A tryptophan, set on a helix among aromatic neighbours, marks this site on the target, a cytochrome b5 heme-binding domain-containing protein. The binder is a nanobody, numbered sequentially along its chain rather than by an antibody scheme. Every structure here is predicted, and every outcome is inferred from those models, not measured.

Target sequence: MAGKFEPKVPVQLDPPKDDPISPEELAKANGENGGKCYVAIKGIVYDVTGNKAYQPGGAYHVFAGKDASRALGKTSTKPEDVSPEWRDLPEKEQSTLNDWITFFSKRYNVVGKVQGATNFE

Starting nanobody: EVQLVESGGGLVQPGRSLTLSCAASGFNFRQLYMTWYRQAPGKQRELVAFIDAFITNSADSVKGRFTISRDNAKNSIYLQMNSLRPEDTALYYCAAQPAFTVPTADNVDYWGQGTQVTVSS

That tryptophan is target W100. At the start, binder F54 in CDR2 and F100 in CDR3 both lie against it and against target Y60 and L72. In CDR1, binder R30 forms a salt bridge with target D99, while Q31 hydrogen-bonds to the D99 backbone and touches target W100 and F103. All edits are to the binder, and each mutant is built on the running best and compared with it.

The first mutant combines R to F at position 30, Q to G at 31, Y to M at 33 and A to N at 53. Predicted affinity is far higher, and it becomes the running best. F30 trades the salt bridge for packing against target K4, F5, D99 and W100, while G31 gives up the hydrogen bond. In CDR2, N53 meets target W100 and I55 gains target Y60; M33 makes no lasting contact. Nonpolar packing may suit this patch better, but no single edit can be credited.

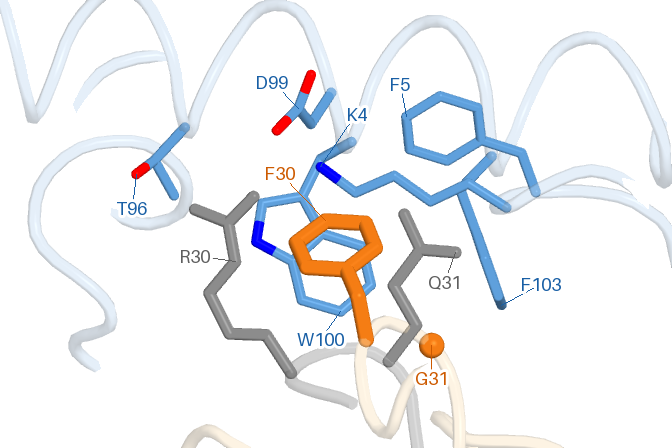
R to F at 30 and Q to G at 31 near target F5, D99 and W100, with old side chains gray, new ones orange and target residues blue. These views use one predicted model apiece and draw its polar contacts as dashes; the text follows the consensus of the predictions, so the two can differ.

Next come F to H at position 54 and A to Y at 99, in CDR3. The mutant is far inferior by the score and cannot be placed reliably on the target. F54 had contacted target Y60, L72, T75, S76, T77 and W100, whereas A99 only grazed target F103. Either edit could contribute.

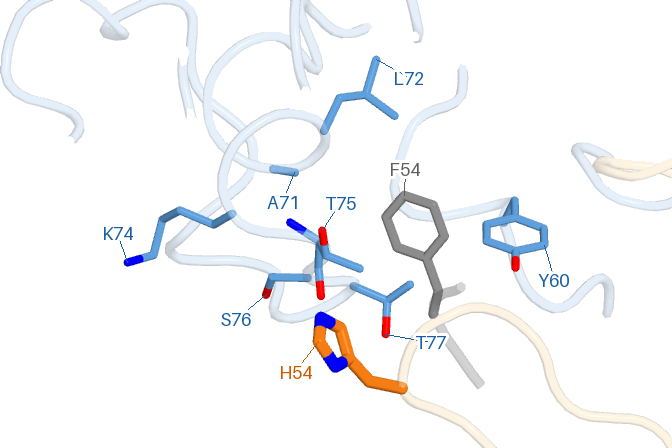
F to H at 54, overlaid on the earlier pose, with target Y60, L72 and T75.

With N to A at position 28, in CDR1, predicted affinity is higher, and the edit is kept. The asparagine brushed target M1 and K4, and the alanine brushes target F5. Such faint contacts do not explain the gain.

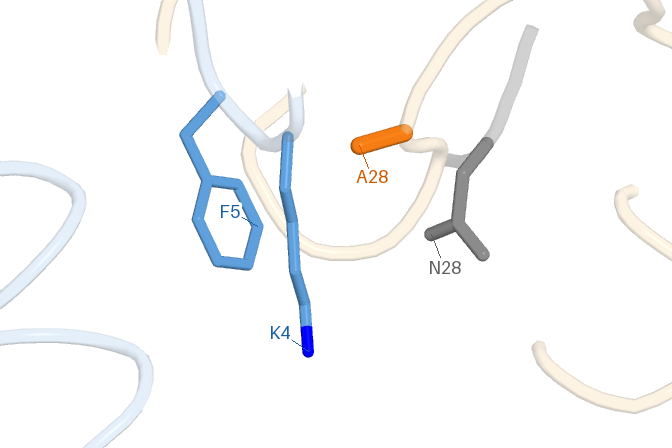
N to A at 28 beside target K4 and F5.

Pairing A to M at position 28 with F to Y at 100 gives much lower predicted affinity and no dependable binding geometry. A28 hardly reached the target, but binder F100 sat among target Y54, Y60, L72, W100, F103 and F104. A hydroxyl may be hard to bury there, although the methionine's effect cannot be separated.

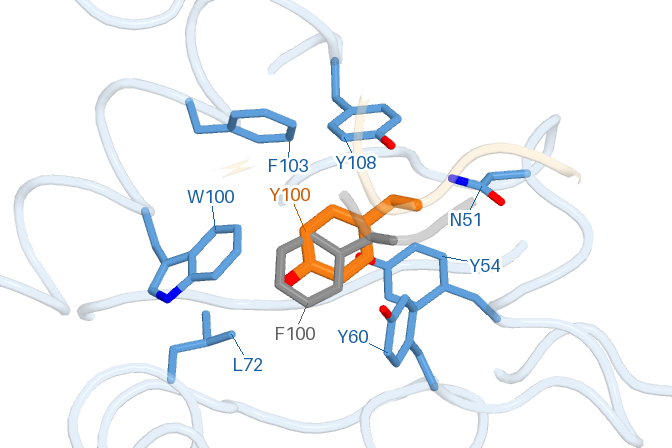
F to Y at 100 among target Y54, Y60, L72 and W100.

A mutant with T to K at position 56 and N to G at 57 is superior by the score, and both edits carry forward. Neither CDR2 position holds a contact with the target before or after, so the interface offers no direct explanation.

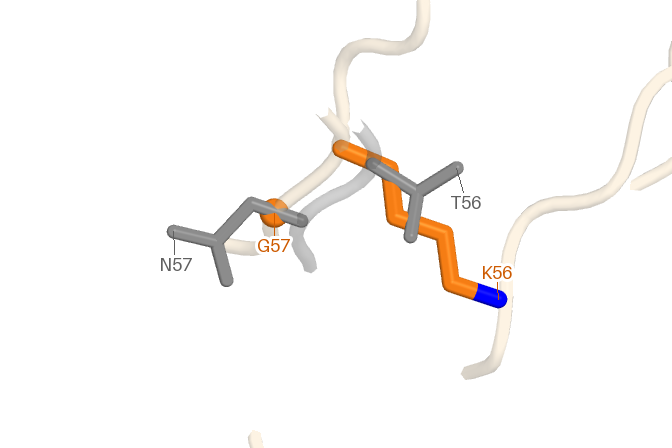
T to K at 56 and N to G at 57, with no target residue near enough to draw.

F to W at position 54, together with Y to G at 110, leaves predicted affinity far lower. The tryptophan keeps most of the phenylalanine's partners but loses target L72, and the CDR3 glycine loses the tyrosine's contact with target K8. The larger ring may fit poorly, though either loss could matter.

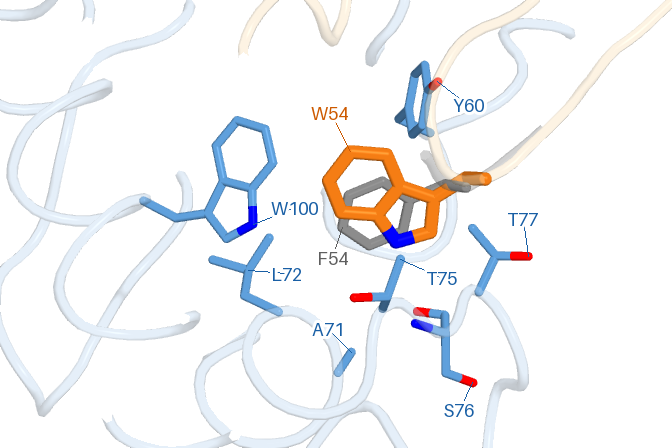
F to W at 54 with target Y60, L72 and W100.

Made alone, F to H at position 54 is far inferior by the score. The packing on target Y60, L72 and W100 gives way to an uncertain placement, so this edit is damaging even without the tyrosine at 99. Histidine keeps a ring but is probably too polar for these neighbours.

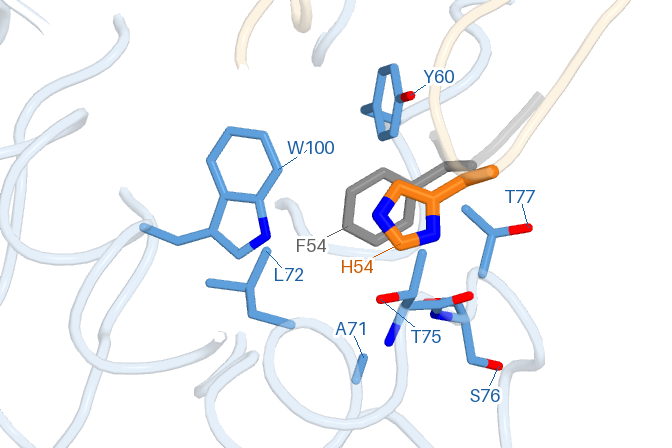
F to H at 54, overlaid on the earlier pose, with target Y60, L72 and W100.

After F to G at position 100, predicted affinity is much lower, and the model finds no convincing complex. The phenylalanine supplied both a ring for the target's aromatic cluster and a backbone hydrogen bond to target N51. Glycine could still make that bond, but presumably leaves a cavity and loosens the loop.

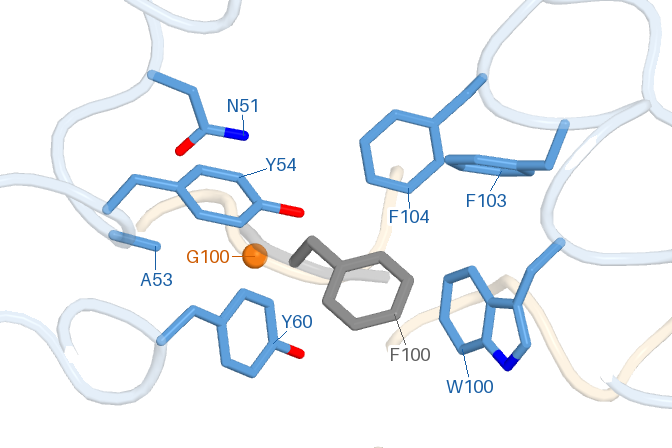
F to G at 100 with target N51, Y54, W100 and F104.

Two CDR1 edits, F to Q at position 27 and G to M at 31, leave predicted affinity about the same, and neither is kept. Q27 loses the contact with target K4. Where glycine made only glancing contacts, M31 rests against target F5, D99, W100 and F103, and binder A28 also settles onto F5. Gains and losses may cancel.

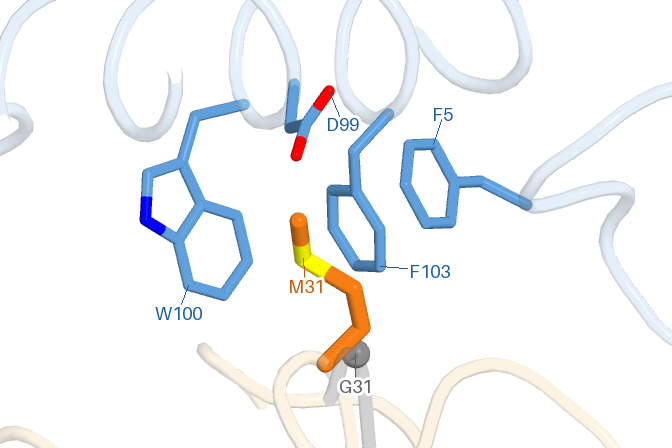
G to M at 31 with target F5, D99, W100 and F103.

Another mutant carries F to Y at position 30, G to E at 31, D to Y at 52 and F to L at 100. By the score it is far inferior, with no trustworthy placement. It alters the residues behind the D52 hydrogen bond to target Y60 and two ring contacts with target W100, and adds an acid near target D99. The blame cannot be divided.

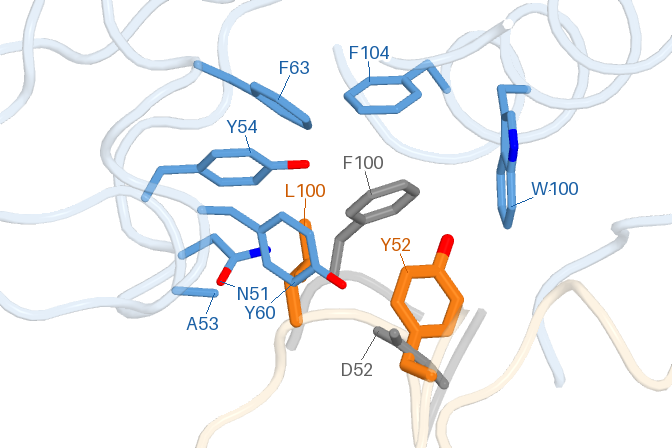
F to L at 100 and D to Y at 52, overlaid on the earlier pose, with target Y54, Y60 and W100.

G to W at position 31 lowers predicted affinity. The indole reaches target K4, F5, D99, W100 and F103, well beyond the glycine's light touch, but binder F30 loses target F5. The bulky ring may gain its contacts by crowding its neighbour.

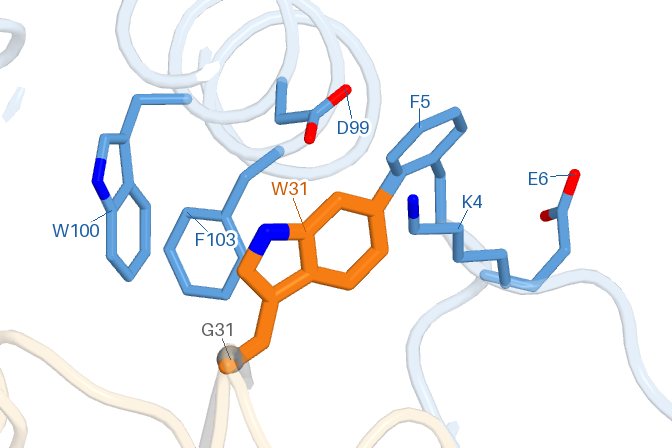
G to W at 31 with target K4, F5, D99 and W100.

With F to K at position 54, the mutant is far inferior by the score, and its position on the target is unresolved. A flexible, charged chain is probably a poor substitute for a flat ring against target Y60, L72 and W100, since burying a charge means stripping away its water.

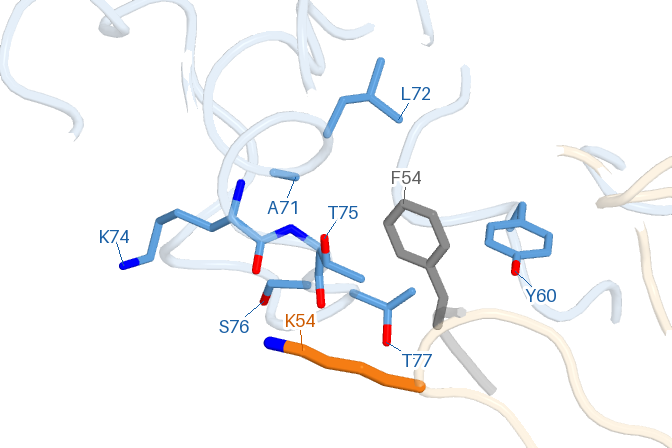
F to K at 54, overlaid on the earlier pose, with target Y60, L72 and K74.

F to I at position 30 plus I to E at 55 comes out about level by the score, so the running best stands. I30 keeps target F5 and W100, suggesting that an aliphatic side chain can serve here. E55 only skims target A59 and Y60, weakening the isoleucine's contact with Y60, while binder F27 gains target F5 and A28 gains target K4 and F5.

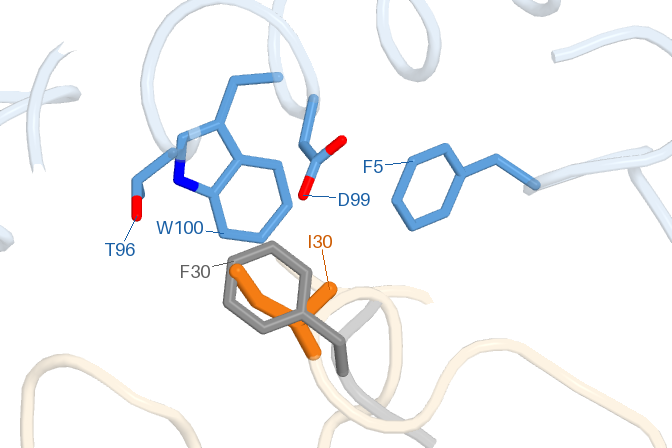
F to I at 30 beside target F5 and W100.

Combining F to A at position 30, G to R at 31, F to V at 54 and F to M at 100 makes predicted affinity far lower. No reliable complex emerges. Three rings that lay against target W100 disappear together, a plausible cause, though no edit is isolated.

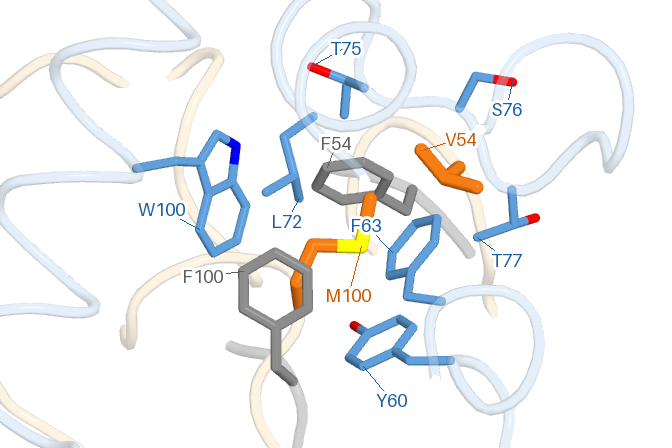
F to M at 100 and F to V at 54 with target Y60, L72 and W100.

The mutant with G to S at position 31, F to S at 54, F to Q at 100 and D to I at 109 is far inferior by the score and has no well-defined docking. Polar side chains probably cannot replace the two rings on target Y60, L72 and W100. Changing D109, which touched target K8 and formed a backbone hydrogen bond with it, may add to the cost.

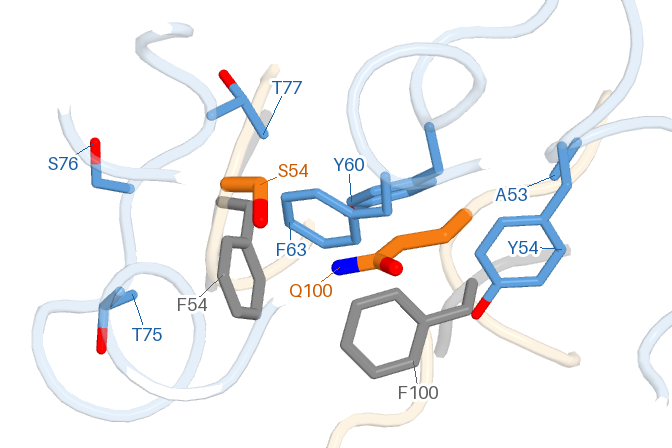
F to Q at 100 and F to S at 54, overlaid on the earlier pose, with target Y54, Y60 and T75.

For F to V at position 54 alone, predicted affinity is much lower. Valine still meets target Y60, T75 and W100 but loses L72, S76 and T77. Being nonpolar is apparently not enough without the phenyl ring's reach and shape.

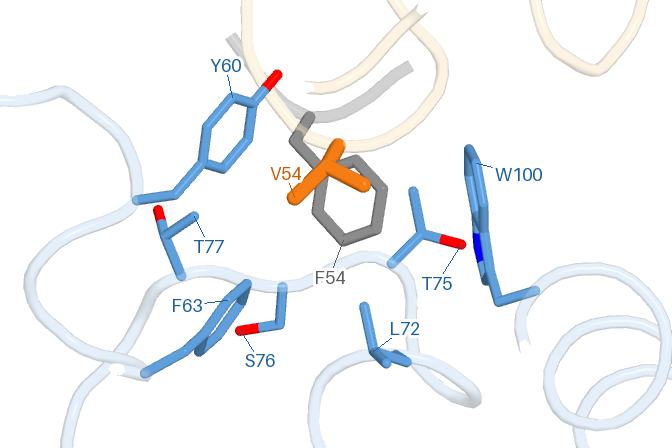
F to V at 54 with target Y60, L72, S76 and T77.

F to D at position 30, G to K at 31, N to G at 53 and Y to F at 110 yield a mutant far inferior by the score. D30 loses target F5 and W100, although K31 touches both and forms a salt bridge with target D99. Position 53 stays marginal. Binder residues 109 and 110 stop packing against target K8, while V108 gains a backbone hydrogen bond to it. The new polar bonds seem not to repay the lost packing.

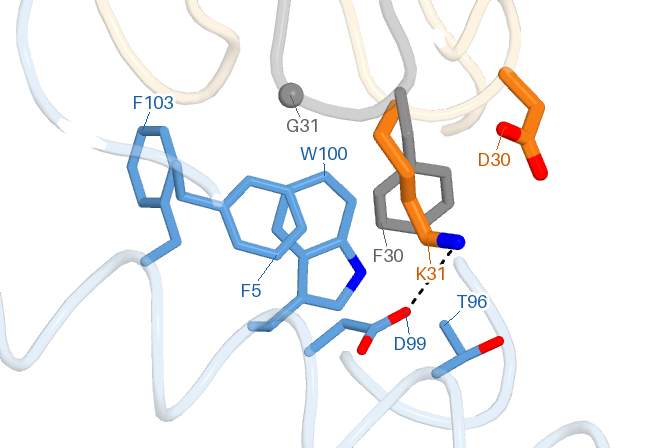
G to K at 31 and F to D at 30 with target F5, D99 and W100.

The best design overall carries F30, G31, M33 and N53 from the first mutant, then A28, then K56 and G57. Its interface is modelled with confidence, and its predicted affinity is far higher than at the start.

Final nanobody: EVQLVESGGGLVQPGRSLTLSCAASGFAFFGLMMTWYRQAPGKQRELVAFIDNFIKGSADSVKGRFTISRDNAKNSIYLQMNSLRPEDTALYYCAAQPAFTVPTADNVDYWGQGTQVTVSS

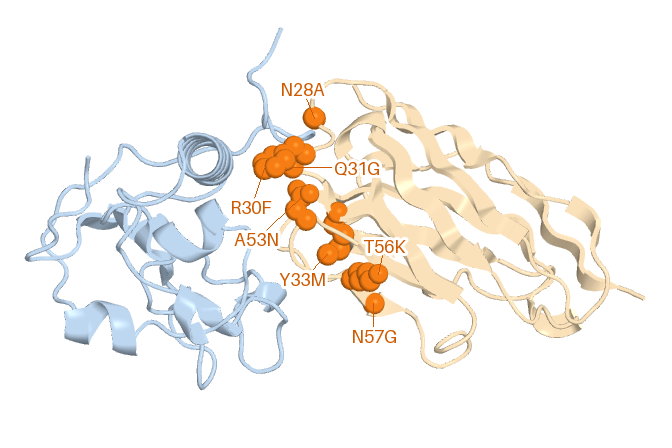
The final complex, with the target pale blue, the binder pale orange and side chains that differ from the start as orange spheres.

The predictions favor a binder anchored by phenylalanines at 54 and 100, both against target Y60, L72 and W100. At 54, histidine, lysine and valine each sharply lower predicted affinity, as does tryptophan in a paired edit. At 100, glycine does so alone, and the other replacements fare badly in combinations. Around these anchors, the favored design has a nonpolar residue at 30 on target F5 and W100, with phenylalanine or apparently isoleucine serving, and glycine at 31, where methionine may be tolerated. Supporting contacts, none tested alone, run from binder D52 and I55 to target Y60, and from binder D109 and Y110 to target K8. The predictions argue against making either anchor polar or changing its size, against tryptophan at 31, and probably against trading the packing at 30 for charged contacts.